A binder for this site on a gamma-glutamylcyclotransferase family protein from Pentapetalae has a mixed surface to satisfy. Small and greasy side chains lie along the target's strands, bordered by acidic residues, arginines and loops with exposed backbone. The problem is to cover the nonpolar middle while finding suitable partners for the polar rim.

Target sequence: MVVDGGGADTVLIFTYGTLKQGFSNHSLMQDLIRRGDAAFVARCRTRDRHPLVCGPYRVPFLLDLAGSGERVWGEVYEVGREGLARMDELEGTGKGHYERRPIAVVADGEGERDDLAAEAYFAHPSYAMGLWRKSGEVGYEVYSSKEARGYVKRMDRPRNLTFLQQIDAFIAQSDS

Starting minibinder, 78 residues: SEEELRAIQRTVARLLEEHGLGPSAPDAPTVEIRYEDERWSVTFDAPVTKAMVAALRAIHAALRGQVGPVEVQFRPRR

The predicted pose of the binder on its target:
Amino acid sequence: MVVDGGGADTVLIFTYGTLKQGFSNHSLMQDLIRRGDAAFVARCRTRDRHPLVCGPYRVPFLLDLAGSGERVWGEVYEVGREGLARMDELEGTGKGHYERRPIAVVADGEGERDDLAAEAYFAHPSYAMGLWRKSGEVGYEVYSSKEARGYVKRMDRPRNLTFLQQIDAFIAQSDS
Amino acid sequence: SEEELRAIQRTVARLLEEHGLGPSAPDAPTVEIRYEDERWSVTFDAPVTKAMVAALRAIHAALRGQVGPVEVQFRPRR
């Protein structure tokens, strides 16, 4: 029997990329909501600046470099333990793709809003700085349909390279 | 069932009151409770505040223990 403040059993997840409403991985979130494992809370913006950049295949990455980039728009969901495990698997936290770490966010709306203590899937530190330099140290405020143009779903990407190898190749490419 | 509906209503009302969001509160949520596709859903329409988020999380957990899987929807009021 759990009738207390309840929050210890769930996590507020800030999503900034393809898990958002209208994007390719949102179906996972919809399934979690139907199962009672998640609930949409609000459209939010990060309290602090964080770099939001695109990597290979227009995949979005939030970098844990507070103070750089922009205040990033996204969505916050309440997610239960089973839903969190599914999201961790999607984001490859056990494979060093992303790390789920704390982030403070502010809900969209009029007037003064309280900070919400959330967590977000940040790019793994092993490659984050490389992506930041590759971007020219310029980040987005939002990963909208414009920024997502050209996004390639994981299942449609070449299978000769792993996720991390694709990032390494992307960072290593000479550009203008 | 009607018995389940009333039980859900009592739980929601109690937890909202415990979080200072009872019917007389200035930011009291509008609540809709539905039974569709063999599951319960509860929708809250309210401003996003720490109190409302805490209440939403508490209500979600309580209802899951009470009636099993339940869909909770929050419609943030701008």

Nothing was measured in a lab, and every structure and outcome here is a computed prediction.

In the starting model, the binder's second helix laid V53 against target L12 and reached target T10, E78 and D37 with R57, H60 and R64, respectively. Its third strand ran past target A39 to A42. Each mutant was built on, and compared with, the best design up to that point, called the incumbent.

## Mutant 1: H60R+E71Q+F74D

H60R+E71Q+F74D ranked far lower than the starting design. On the helix, R60 formed a salt bridge with target E78 but gave up the histidine's hydrogen bond to the G36 backbone. On the strand, Q71 lost target I33, and D74 left target V41 to pair with R113. The binder shifted, breaking the salt bridge from its R64 to target D37. The new charge pairs apparently could not repay these losses, though no single substitution can be blamed.

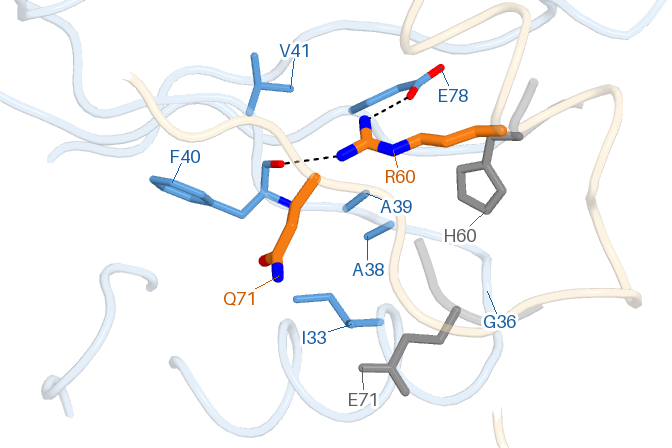
H60R and E71Q near target I33, G36, A39 and E78, with old side chains gray, new ones orange and target residues blue. Here and below, any dashes link polar atoms that lie close in one sampled model; the text counts only contacts that most of the models share.

## Mutant 2: E71N+R78K

E71N+R78K was expected to be a weaker binder. The shorter N71 only grazed target I33, where glutamate had rested against it. The binder's last residue, R78, had merely brushed target E110 and R113, and lysine made no lasting contact. Lost reach at 71 seems the likelier cause.

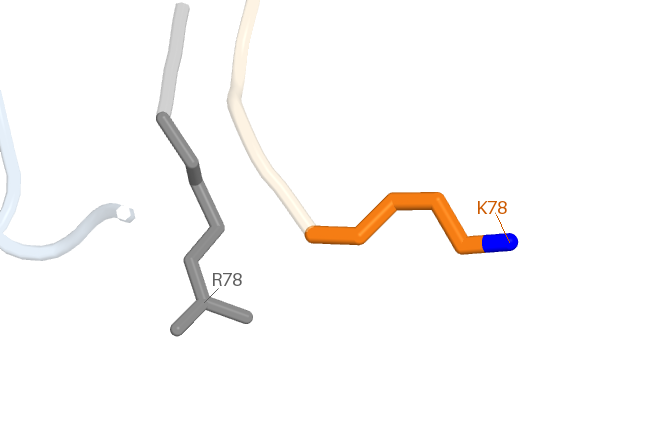
R78K, with the old binder laid onto the new pose and no target residue close enough to draw.

## Mutant 3: E71D

On its own, E71D ranked lower. Aspartate keeps the charge but is one methylene shorter, and it scarcely reached target I33. The binder shifted, picking up some backbone hydrogen bonds while its H60 lost contact with target G36. This suggests that length matters at position 71.

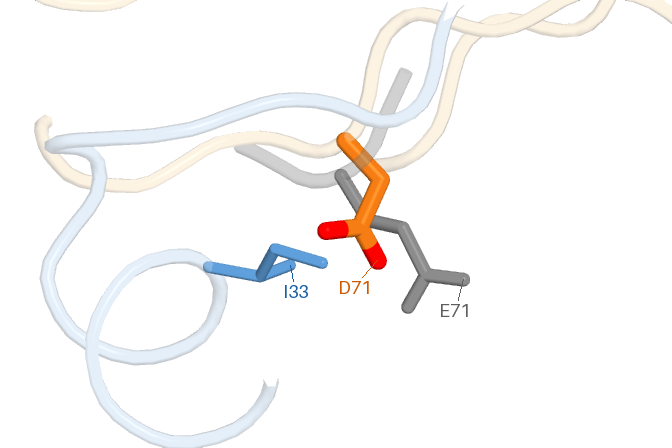
E71D beside target I33, with the old binder laid onto the new pose.

## Mutant 4: F74L

With F74L, the design ranked higher and became the incumbent. Leucine kept the nonpolar contact with target V41, and its backbone now hydrogen-bonded to that of target F40. Binder P69 and E71 also settled against target R35 and R34. A smaller hydrophobe probably let the two strands approach closely enough to pair.

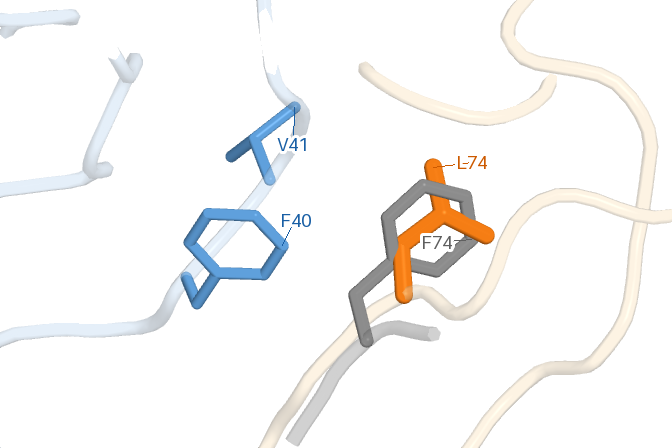
F74L beside target F40 and V41.

## Mutant 5: R57A+V70N

R57A+V70N was predicted to be a much weaker binder than the F74L incumbent. R57 had hydrogen-bonded to target T10 and lain across L12 and E78, whereas alanine kept only the E78 contact. Binder position 70, in a loop, skimmed the target both before and after. Removing the long side chain at 57 is the more plausible explanation, although it was not tested alone.

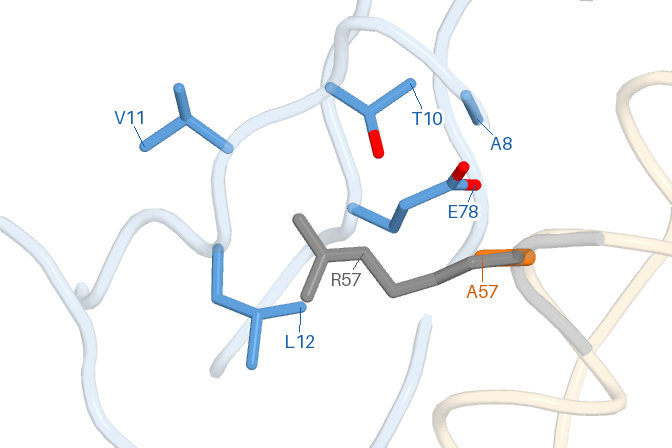
R57A with target T10, L12 and E78.

## Mutant 6: R57K

R57K left the ranking essentially unchanged and was not kept. Lysine lost the hydrogen bonds to target T10 but still stretched over L12 and E78. Those bonds therefore looked dispensable. What lysine and arginine share is probably more important: a long hydrocarbon stem to cover leucine and a positive tip near glutamate.

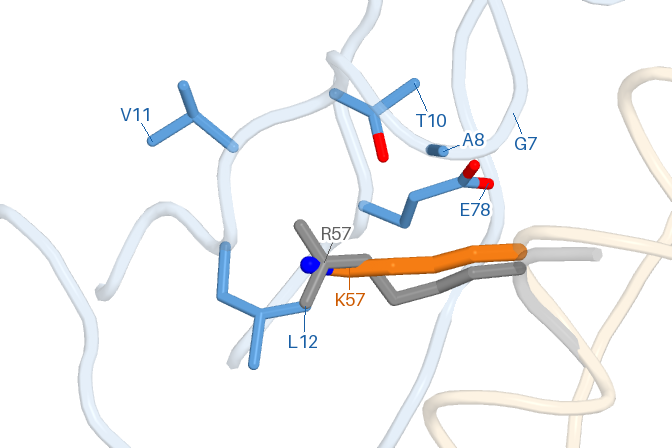
R57K with target G7, T10, L12 and E78.

## Mutant 7: E71Q+V72F

The pair E71Q+V72F ranked far lower. Q71 stayed against target R34 but lost I33. V72 had sat on target A39, yet the larger phenylalanine only skimmed A38 to F40, and binder P69 came away from target R35. A rigid ring may fit poorly where the chains run close together.

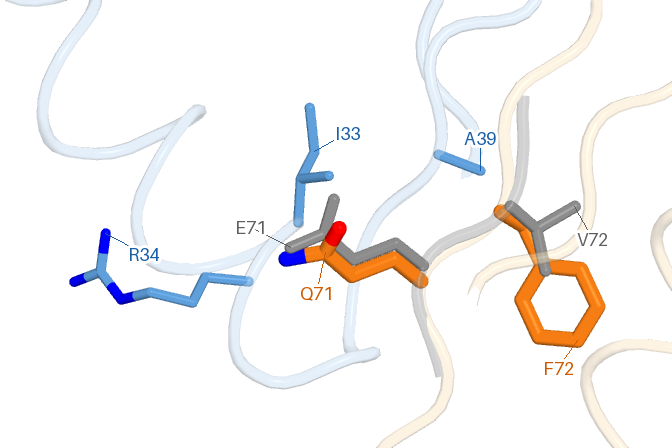
E71Q and V72F near target I33, R34 and A39.

## Mutant 8: D45E+K50R

D45E+K50R was expected to be a stronger binder, and both substitutions joined F74L in the incumbent. Position 45 had no lasting target contact in either form. On the helix, K50 had simply leaned on target D114, while R50 added hydrogen bonds involving the backbone at D114 and D115. Arginine's several donors suit an acidic loop, so K50R is the likely contributor, though it was never isolated.

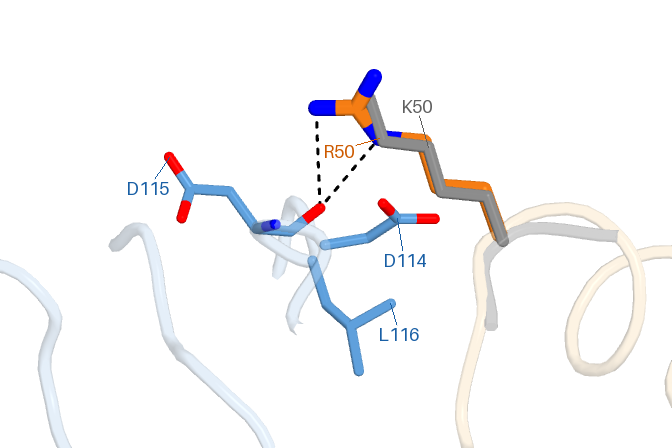
K50R beside target D114, D115 and L116.

## Mutant 9: Q73R+L74D

Q73R+L74D ranked below the new incumbent. Position 73 went from a glancing contact with target F40 to no steady contact. D74 again turned to target R113, abandoning V41 and the backbone bond to F40. The binder shifted so that its V72 took over those contacts, but its R57 lost target L12. As in mutant 1, a salt bridge seemed a poor exchange for a hydrophobe at 74.

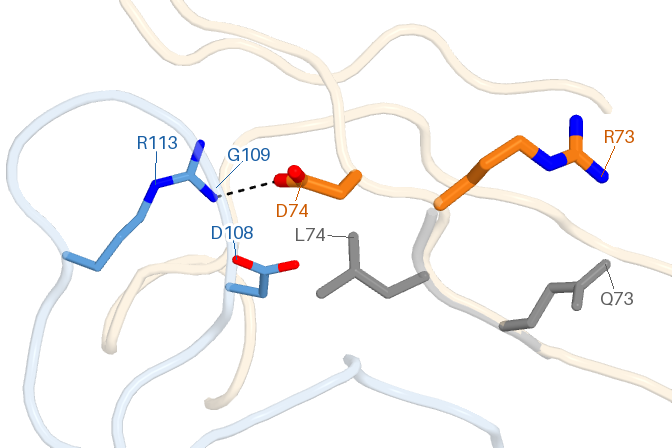
L74D and Q73R near target D108, G109 and R113, with the old binder laid onto the new pose.

## Mutant 10: R78M

R78M made no appreciable difference to the ranking, and the incumbent stayed. Methionine, like arginine, only brushed target E110. The charge on this terminal binder residue appeared to contribute little.

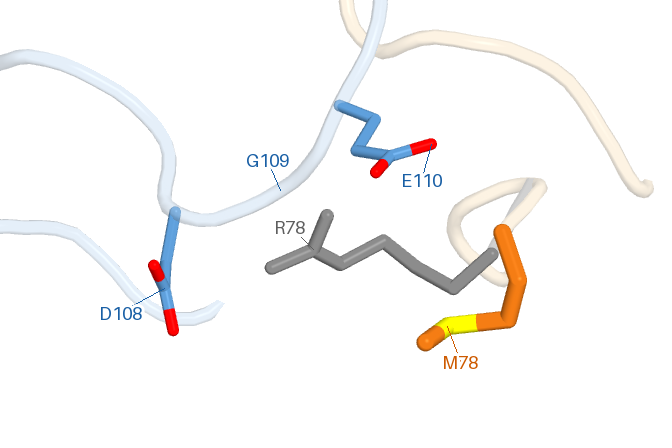
R78M near target D108, G109 and E110.

## Mutant 11: R57E+R64Y

Predicted binding was far weaker for R57E+R64Y. R57 had lain against target E78, and R64 had formed a salt bridge with D37. Without them the binder adopted a different pose, with E57 at target P56 and Y57, and Y64 at target G150. Removing positive charges and aiming a negative one at an acidic patch plausibly made the original site unfavorable.

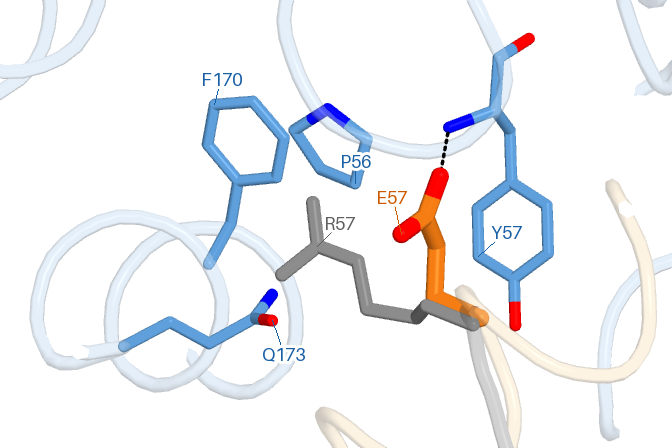
R57E near target P56, Y57, F170 and Q173, with the old binder laid onto the new pose.

## Mutant 12: E71Q

E71Q alone ranked about level with the incumbent and was not adopted. Glutamine preserved the contacts with target I33 and R34. Set beside E71D, this implies that reach mattered more than charge. It also points toward the other substitutions in mutants 1 and 7, although those had earlier backgrounds.

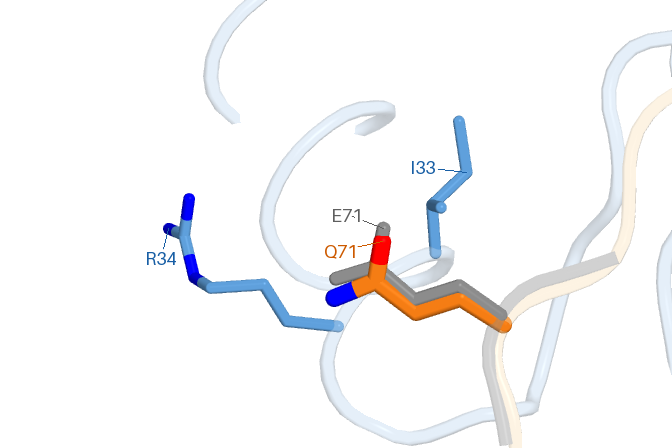
E71Q beside target I33 and R34.

## Mutant 13: R39F+L56E

R39F+L56E ranked far lower, and the binder could not be placed reliably on the target. Binder R39, on the second strand, had rested against target R34 despite their like charges, while L56 lightly touched target A39 and E78. Glutamate at 56 might repel E78, but without a trustworthy pose the contacts cannot explain the result.

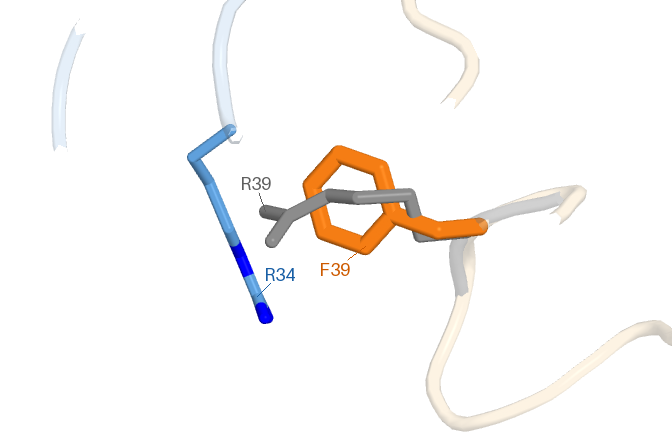
R39F near target R34.

## Mutant 14: S1R+V72M+P76R

S1R+V72M+P76R ranked higher, and all three substitutions were carried forward. Binder residue 1 had no steady target contact before or after. M72 kept valine's contact with target A39, its flexible chain perhaps fitting where phenylalanine had not. P76 no longer had a steady partner in the incumbent, whereas R76 hydrogen-bonded to the backbone of target D108. Binder R50 also gained a salt bridge to target D115 and a hydrogen bond to the R113 backbone. A better grip on this loop may explain the gain, but the credit cannot be divided.

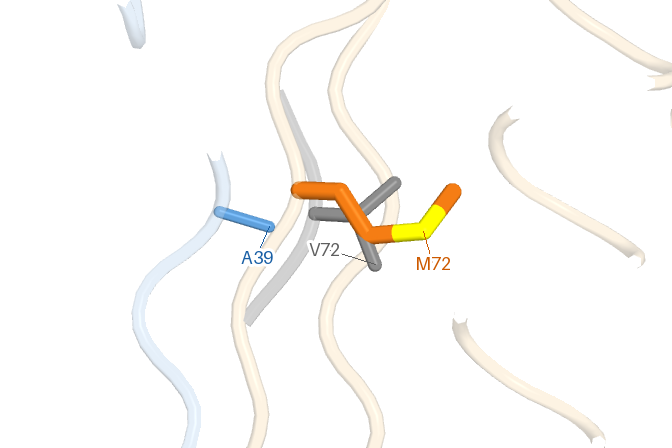
V72M beside target A39.

## Mutant 15: E45S+V48L+E71Q

E45S+V48L+E71Q was expected to bind more weakly than that incumbent. Position 45 still had no lasting contact, and Q71 kept target I33 while adding R34. In a binder loop, L48 retained valine's contacts with target A42 and A107 and extended to L116, but binder R50 lost its bond to the target R113 backbone. The extra bulk may have disturbed that neighbor, though the contacts do not settle the matter.

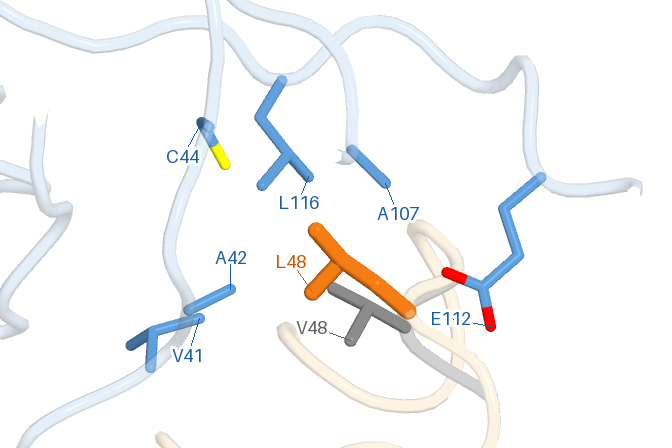
V48L among target V41, A42, A107 and L116.

## Mutant 16: H60R+E71R

H60R+E71R fell far below the incumbent in the ranking. R60 kept the hydrogen bond to the target G36 backbone and formed a salt bridge with E78, but lost histidine's snug fit against A38 and E78. R71 traded target I33 for the like-charged R34. Binder R50 lost its salt bridge to target D115, and R57 slipped off target L12. Either arginine could have unsettled the interface.

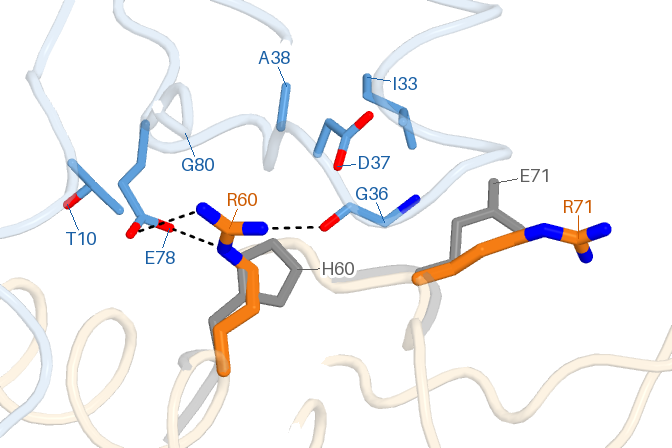
H60R and E71R near target I33, G36, A38 and E78.

## What the target wants

The best design overall was mutant 14, carrying S1R+D45E+K50R+V72M+F74L+P76R. It ranked far higher than the start, with a confidently predicted interface.

Final sequence: REEELRAIQRTVARLLEEHGLGPSAPDAPTVEIRYEDERWSVTFEAPVTRAMVAALRAIHAALRGQVGPVEMQLRRRR

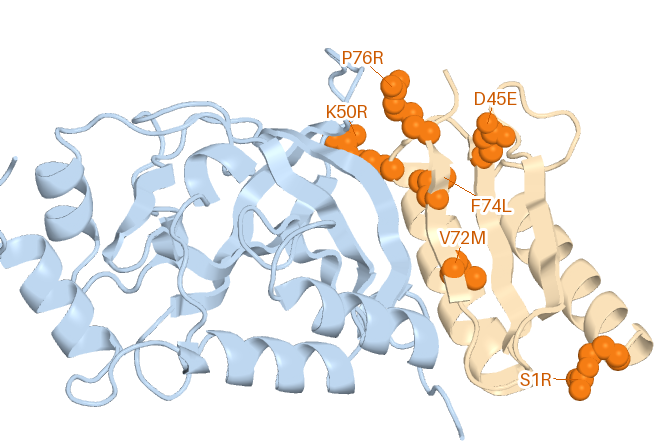
The final complex, with the target pale blue, the binder pale orange and side chains that differ from the start as orange spheres.

The predictions favor a nonpolar center built from modest side chains: binder V48 against target A42 and A107, V53 against L12, V41 and L116, and methionine or valine at 72 over A39. Leucine at 74, which covered target V41 and paired its backbone with F40, was the only substitution to improve the ranking by itself.

Around that center, they favor positive charges and hydrogen-bond donors. The best design placed R50 and R76 at the target's D108 to D115 loop, H60 between G36 and E78, and R64 at D37. Binder position 57 accepted arginine or lysine across target L12 and E78, while 71 accepted glutamate or glutamine, both long enough to reach target I33.

The clearest thing to avoid is shortening residue 71. On the evidence of combined substitutions, the predictions also disfavor aspartate at 74, phenylalanine at 72, arginine at 60, and small or acidic residues at 57. Several lower-ranking mutants gained a salt bridge, so a new charge pair deserves caution when it costs a close fit.